A phenylalanine on a loop is the landmark of this site on Protein C-ets-1-like, from Bilateria, where it lies among hydrophobic side chains bordered by acidic ones. The binder is an 80-residue helical minibinder. Nothing here has been assayed: all structures and effects on binding are a model's predictions.

Target sequence, possibly a single domain: MTEALKASFASWEKEQIRLNIVKDPRQWSESNVAQWLCWAIREFSLEGVTLHQFYMRGKDICSMGKESFLARAPPFMGDILWEHLEILQKGK

Starting binder: PSWRDMMREMIRQIMGFLEAASEHPGDEELEKEIEKFVRDARELLDEMEEYMARNASERDYRTFKQGKKWILKLLLKLLQ

The two are predicted to dock like this:
């Protein structure tokens, strides 16, 4: 197990605390969603993901459904975002 | 399952391992599982590439190659 691997989820938790972002992504503002995307782009080296693709509230992102979410991002880049979003929705 | 579905499943498994590692730091059995997964994933990606090179459209092959390059970066992250 590498420090980088453990740091990914800890990195989001630290960013979340630093920026005062609520844990439940369904309650995120448009600004909170943008902050999460900026973090994810850095953390996972995402390519072709931009903030305006998801310029919406957390409740809108969480309720649109997996297929609609994935269609807004380049192939595969959206899958990692969606999986992280699902993990966060479970309160982890 | 389509080649896209196989790639998406690899991504789902990578995120699952990242989550498990954050919940169980220093777990040696988990580390062994991750190492096996990385080996198996790399082999599968190579097999898929050979198949896609012979059978896929140019567009699908380009998309696959971009995805493979990116997934390999994620697999290295699992090992670091």
């Amino acid at each position: 197990m590498t420090e980088a691997l453990k740091a990914s989820f800890a990195s989001w938790e630290k960013e979340q605390i630093r920026l005062n972002i609520v844990k439940d992504p369904r309650q995120w503002s448009e600004s909170n969603v943008a902050q999460w995307l900026c973090w994810a782009i850095r953390e996972f080296s995402l390519e072709g993901v931009t903030l305006h693709q998801f310029y919406m509230r957390g409740k809108d992102i969480c309720s649109m459904g997996k297929e609609s979410f994935l269609a807004r991002a380049p192939p595969f880049m959206g899958d990692i975002l969606w999986e992280h979003l699902e993990i966060l929705q479970k309160g982890k | 399952p389509s080649w896209r579905d196989m790639m998406r499943e690899m991504i789902r498994q990578i995120m699952g391992f990242l989550e498990a590692a954050s919940e169980h730091p220093g777990d040696e059995e988990l580390e062994k599982e991750i190492e096996k997964f990385v080996r198996d994933a790399r082999e599968l990606l190579d097999e898929m590439e050979e198949y896609m090179a012979r059978n896929a459209s140019e567009r699908d092959y380009r998309t696959f190659k971009q995805g493979k390059k990116w997934i390999l970066k994620l697999l290295l992250k699992l090992l670091q």

At the start, binder helix 1 gathers W3, M7, R8 and I11 around that phenylalanine, the target's F76, and lays M15 across the target's F9, I80, E83 and H84. From helix 3, W70 and L74 meet the target's I80, while K73 and K77 form salt bridges with its E47 and E43, respectively. All mutations below are in the binder.

For the I11→M mutant, the predicted strength of binding shrinks sharply. I11 sits against the target's F76, D79 and I80, and with methionine the binder cannot be placed reliably. Both residues are hydrophobic, so isoleucine's compact, branched shape probably matters. The starting design stays.

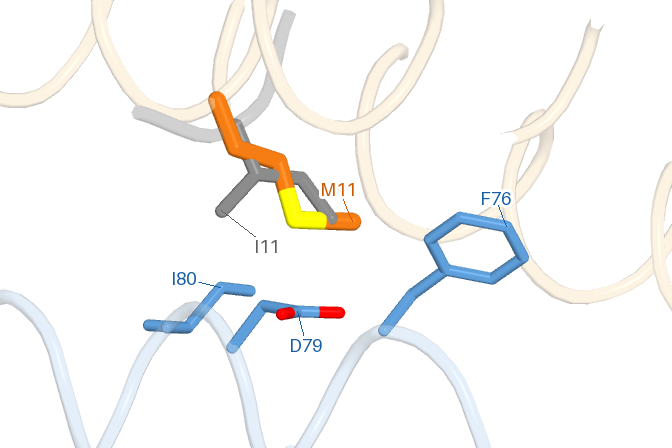
I11→M beside the target's F76, D79 and I80, with the old side chain gray, the new one orange and target residues blue. Each close-up shows one of several predicted models, with close polar atoms joined by dashes; only those that persist from model to model count as bonds in the text.

A21→Q + E31→Y appears to have no effect on predicted binding and is set aside. A21 in helix 1 rests on the target's L5, and E31 in helix 2 grazes its M1; neither replacement holds a contact. The binder's L18 and L78 also leave L5, and its K77 loses a hydrogen bond to the target's S8, suggesting that this edge contributes little.

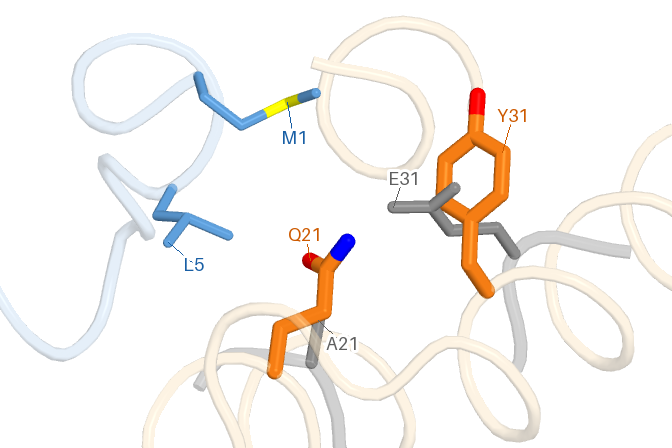
A21→Q + E31→Y with the target's M1 and L5.

The predicted change in binding for L30→I + L79→Y is negligible, so neither is kept. Position 30 in helix 2 stays off the target, while Y79 in helix 3 newly brushes the target's T2. Elsewhere, binder I34 meets target L5, and binder K77 trades its hydrogen bond with target S8 for one with the backbone of target E43.

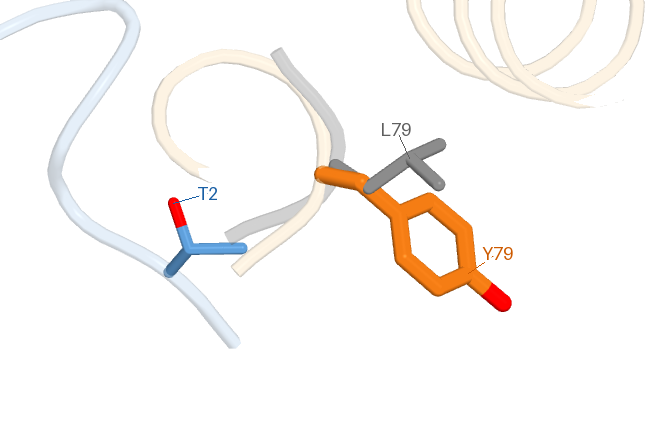
L79→Y with the target's T2.

With I11→R, computed binding strength falls steeply. The isoleucine's packing on the target's F76, D79 and I80 gives way to an uncertain binding mode. Despite the acidic residues nearby, arginine fares like methionine, which again suggests a space unsuited to long, flexible side chains. I11 stays.

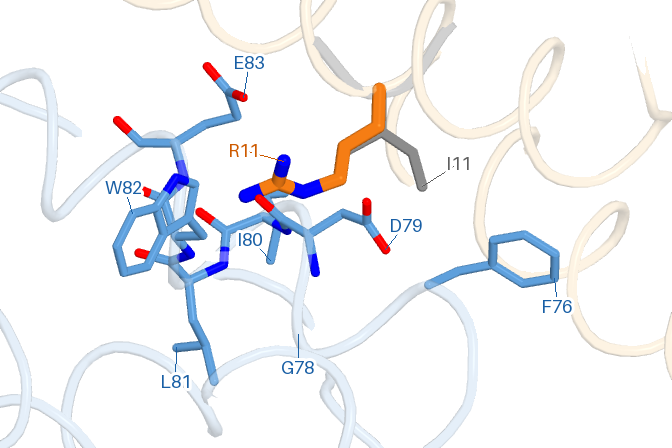
I11→R laid onto the earlier design's pose, among target residues including F76, D79, I80 and E83.

L18→K + W70→Y appears to impair binding in the model and is dropped. L18 in helix 1 covers the target's L5 and F9. W70 touches the target's L46, F76, M77 and I80 and hydrogen-bonds to its F44 backbone. The mutant has no dependable placement. A charge on a hydrophobic patch could be responsible, as could the smaller, more polar ring.

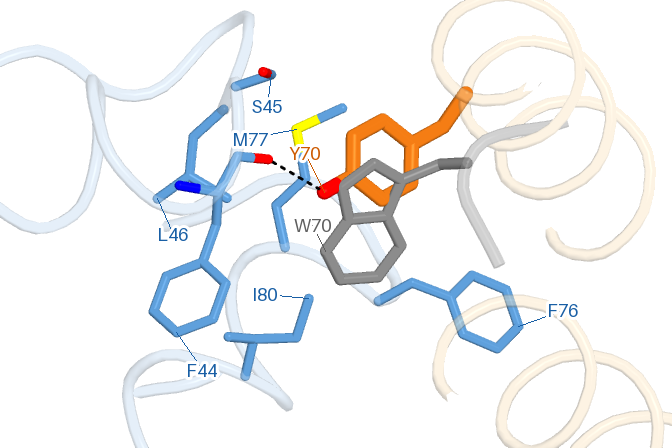
W70→Y among target residues including F44, L46, F76, M77 and I80.

The predicted change for M6→R is an increase in binding, making this the best design so far. Neither residue at this helix 1 position has a lasting target contact, so the contacts don't explain the gain. Added positive charge may suit the acidic site, but that is conjecture.

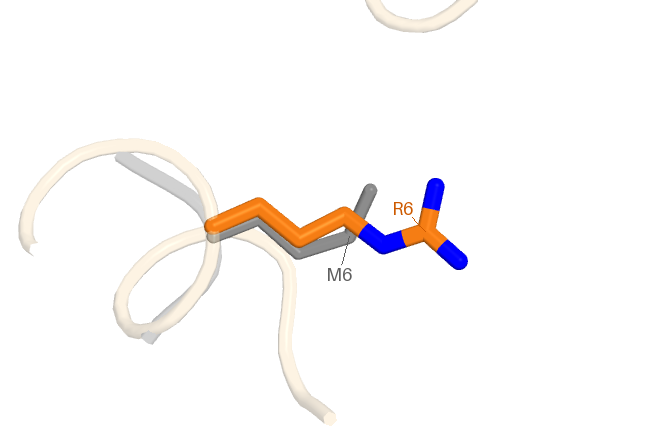
M6→R, with no target residue close enough to be drawn.

For F17→N + P25→S, made with R6 in place, predicted binding weakens, and both are discarded. P25, in a loop, leans on the target's K6, a contact serine loses. Position 17 in helix 1 stays off the target either way. The cost might come from that lost contact, a looser loop or asparagine's poor fit to a helix.

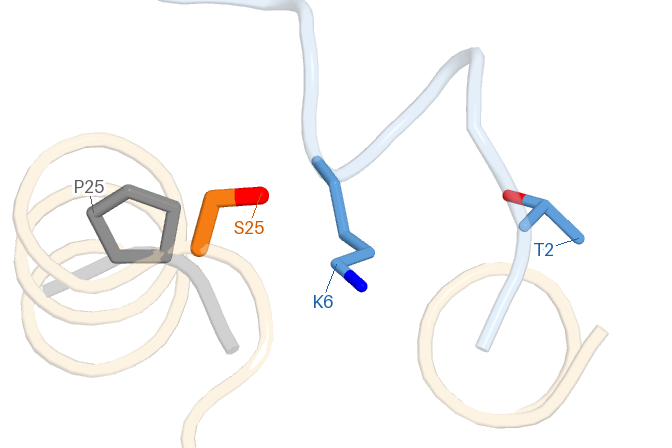
P25→S with the target's T2 and K6.

A21→K + W70→I appears to improve predicted binding greatly, and both join R6 in the best design so far. K21 gives up alanine's contact with the target's L5. I70 loses tryptophan's hydrogen bond and broad packing, retaining only the target's M77. The salt bridge from binder E19 to target K92 also goes. These losses don't explain a gain. A compact side chain at 70 might let the helix settle better, but neither mutation is tested alone.

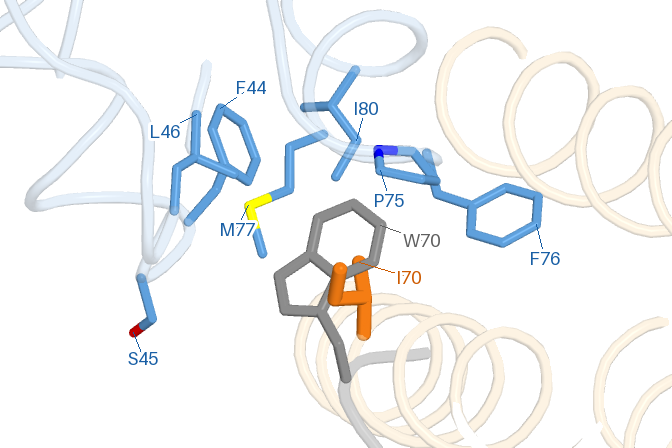
W70→I among target residues including F44, F76, M77 and I80.

The computed change for E19→H is stronger binding, so it is added to the best design so far. In helix 1, E19 contacts the target's F9 and I87 and by now forms a salt bridge with its K90. Histidine keeps the packing without the bridge. A largely neutral ring plausibly suits those hydrophobic neighbours better than a carboxylate does.

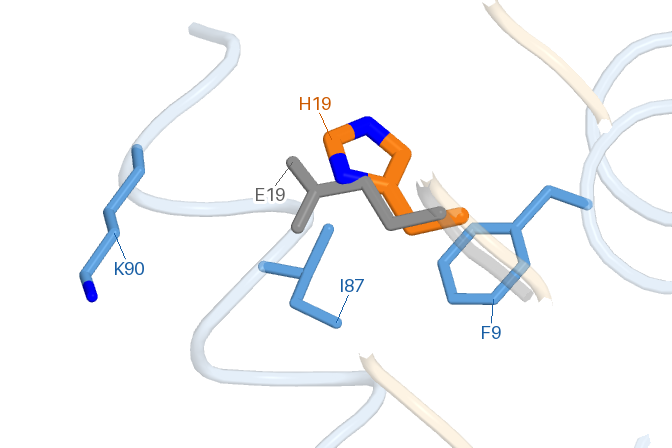
E19→H with the target's F9, I87 and K90.

For the R12→L + I70→H mutant, predicted binding strength drops a long way, and the pair is rejected. R12 in helix 1 lies against the target's E83, and I70 against its M77; the mutant yields no trustworthy complex. Removing a positive charge beside an acid could hurt, as could putting a polar ring against methionine, and the effects can't be separated.

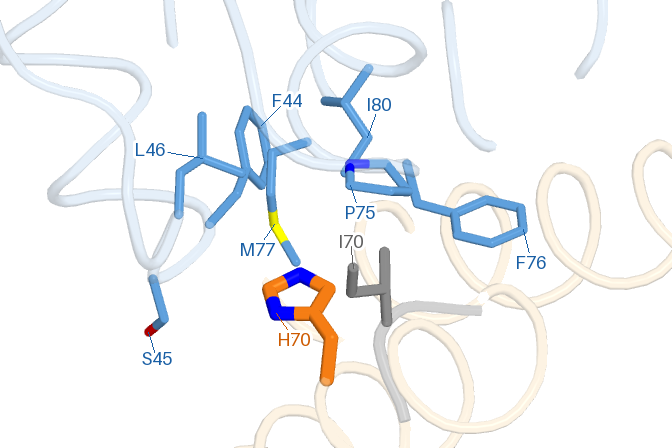
I70→H among target residues including F44, F76, M77 and I80.

K69→R appears to leave modelled binding unchanged and is not kept. The lysine, in helix 3, has no regular partner on the target, whereas arginine forms a salt bridge with the target's E47. Exposed ion pairs compete with water, which may be why this one adds so little.

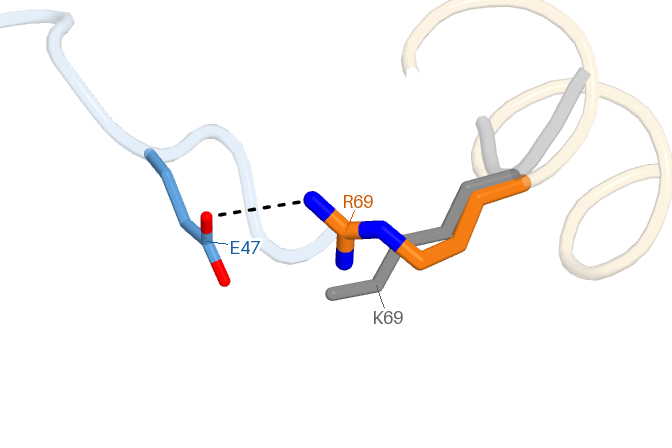
K69→R with the target's E47.

The expected change in binding for Q66→R is essentially none. Neither side chain engages the target from this part of helix 3, so Q66 stays. Extra positive charge evidently doesn't help at every position.

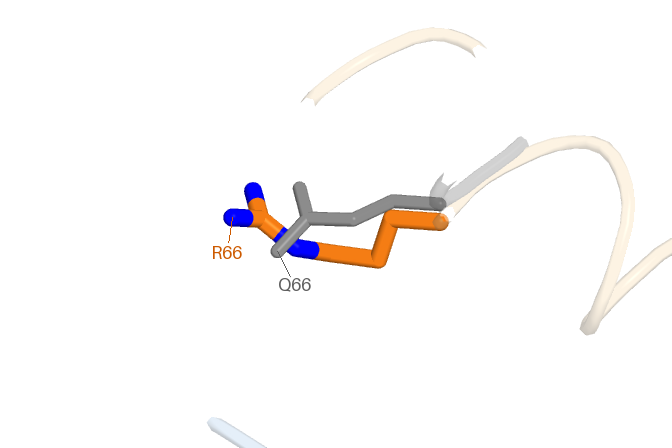
Q66→R, with no target residue near enough to show.

For K73→Q, the predicted strength of binding persists. In the best design so far, K73 only skims the target's S45 and E47, and glutamine similarly skims its F44 and S45. With the starting salt bridge already gone, there is probably little to lose. The lysine remains.

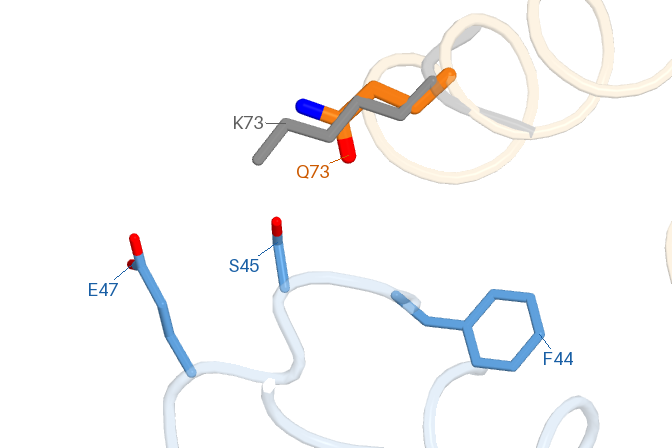
K73→Q with the target's F44, S45 and E47.

K73→H appears to make no difference to computed binding. Histidine exchanges lysine's glancing contacts for packing against the target's F44, but is not carried forward. Together with glutamine, this suggests a tolerant position on the rim.

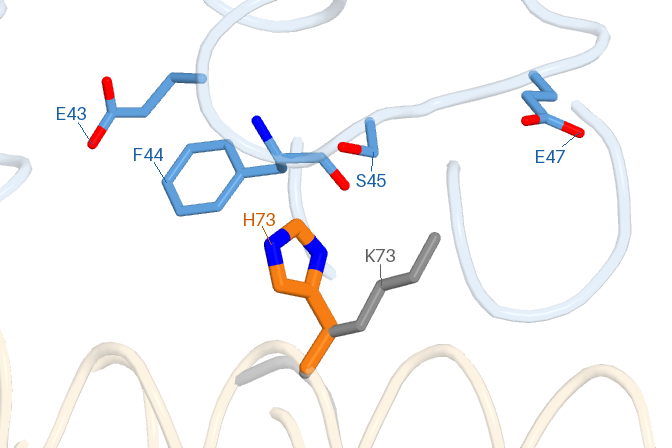
K73→H with the target's E43, F44, S45 and E47.

The predicted change for R59→E + K68→R is too small to matter, and neither is retained. Both helix 3 positions lack steady contact with the target before and after, which likely explains why even a charge reversal is tolerated.

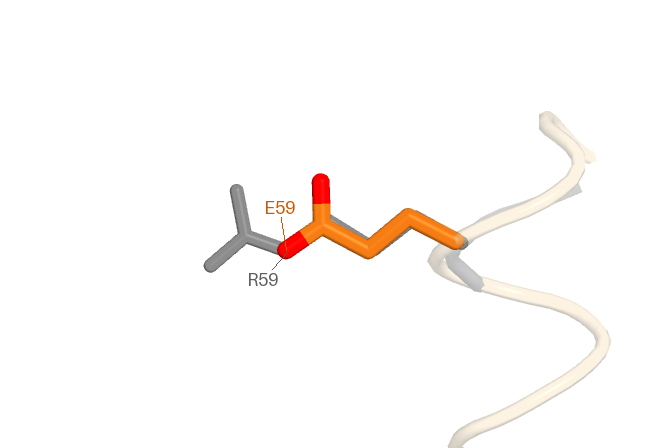
R59→E, with no target residue within drawing range.

For the K77→L mutant, modelled binding strength shrinks. K77 lies along the target's E43 and F44, making both a salt bridge and a backbone hydrogen bond with E43. Leucine keeps only the F44 packing. The lost grip on E43 is the likely cost, and K77 stays.

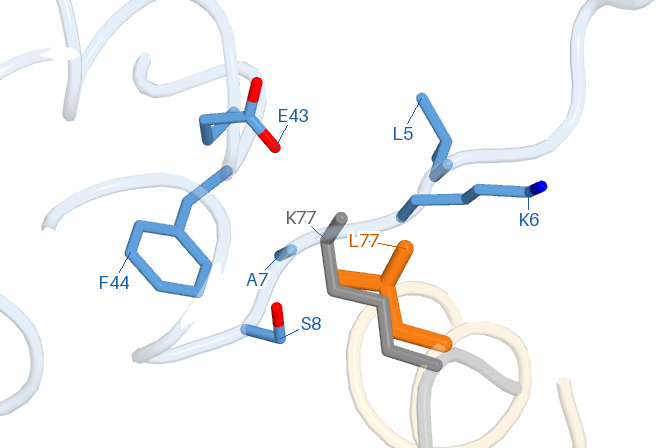
K77→L among target residues including S8, E43 and F44.

R4→K appears to have no effect on predicted binding. Both side chains are positive, and both merely graze the target's F76 from early in helix 1, so little changes. R4 remains.

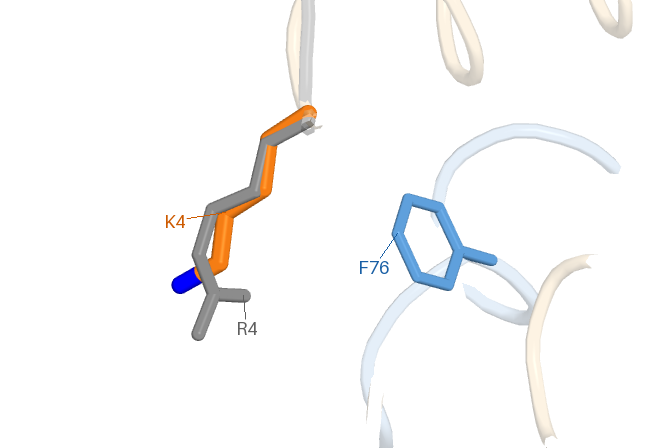
R4→K with the target's F76.

The computed change in binding for S22→L is negligible. Near the end of helix 1, serine lightly touches the target's F9, while leucine settles against its S11. That small polar partner probably offers leucine little hydrophobic surface, and the mutation is left out.

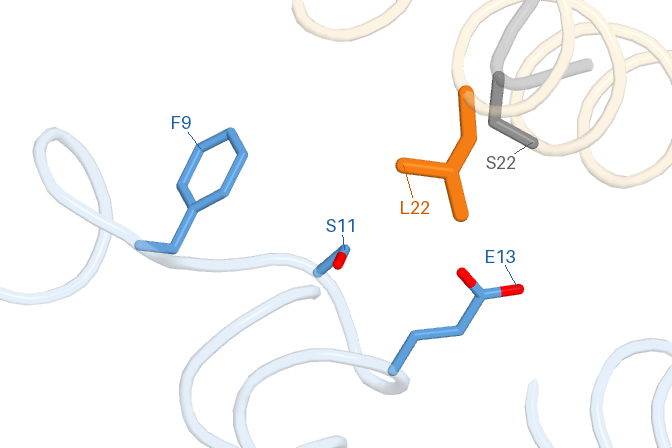
S22→L with the target's F9, S11 and E13.

For Q80→W, predicted binding strength holds level. At the binder's C-terminus, tryptophan makes the same faint contact with the target's K6 as glutamine, so the extra bulk seems to find no use. Q80 stays.

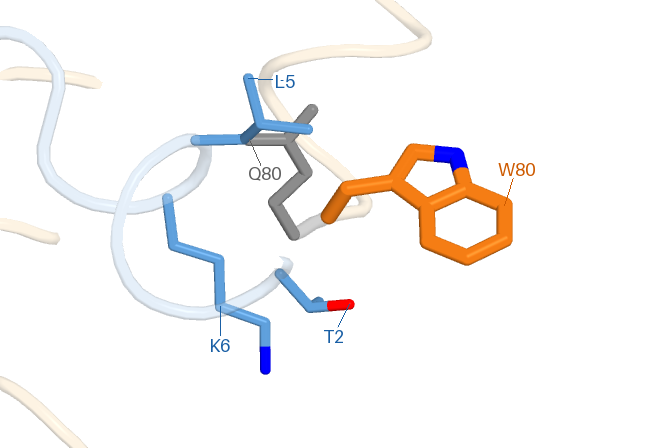
Q80→W with the target's T2, L5 and K6.

The best design overall carries M6→R + E19→H + A21→K + W70→I. It is predicted to bind far better than the start, with a confidently modelled interface.

Final binder: PSWRDRMREMIRQIMGFLHAKSEHPGDEELEKEIEKFVRDARELLDEMEEYMARNASERDYRTFKQGKKIILKLLLKLLQ

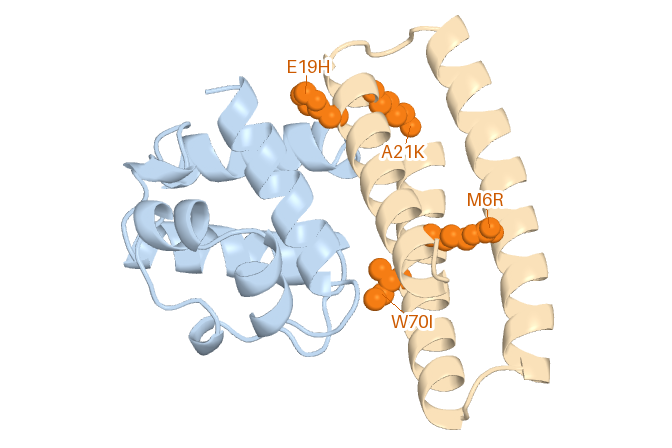
The whole final complex, with the target pale blue, the binder pale orange and side chains that differ from the start as orange spheres.

For this target, the predictions favor a closely fitted hydrophobic face. On binder helix 1, W3 and M7 cover the target's F76, and compact, branched I11 fits against its F76 and I80. Binder M15, L18 and H19 share the target's F9, with histidine preferred to glutamate at 19. On helix 3, T63 meets the target's P75, I70 its M77, and L74 its F44 and I80. Isoleucine is favored at 70, though only shown to help alongside K21.

Around that face, the favored design sets basic residues against the target's acids: binder R8 at D79, R12 at E83 and K77 at E43, with K77 the best supported. Arginine is also favored at binder position 6, away from direct contact. The predictions argue against methionine or arginine at 11 and leucine at 77. They also disfavor L18→K + W70→Y, F17→N + P25→S and especially R12→L + I70→H, each judged as a pair. New rim contacts from binder positions 22, 69 and 73 bring no predicted gain in binding.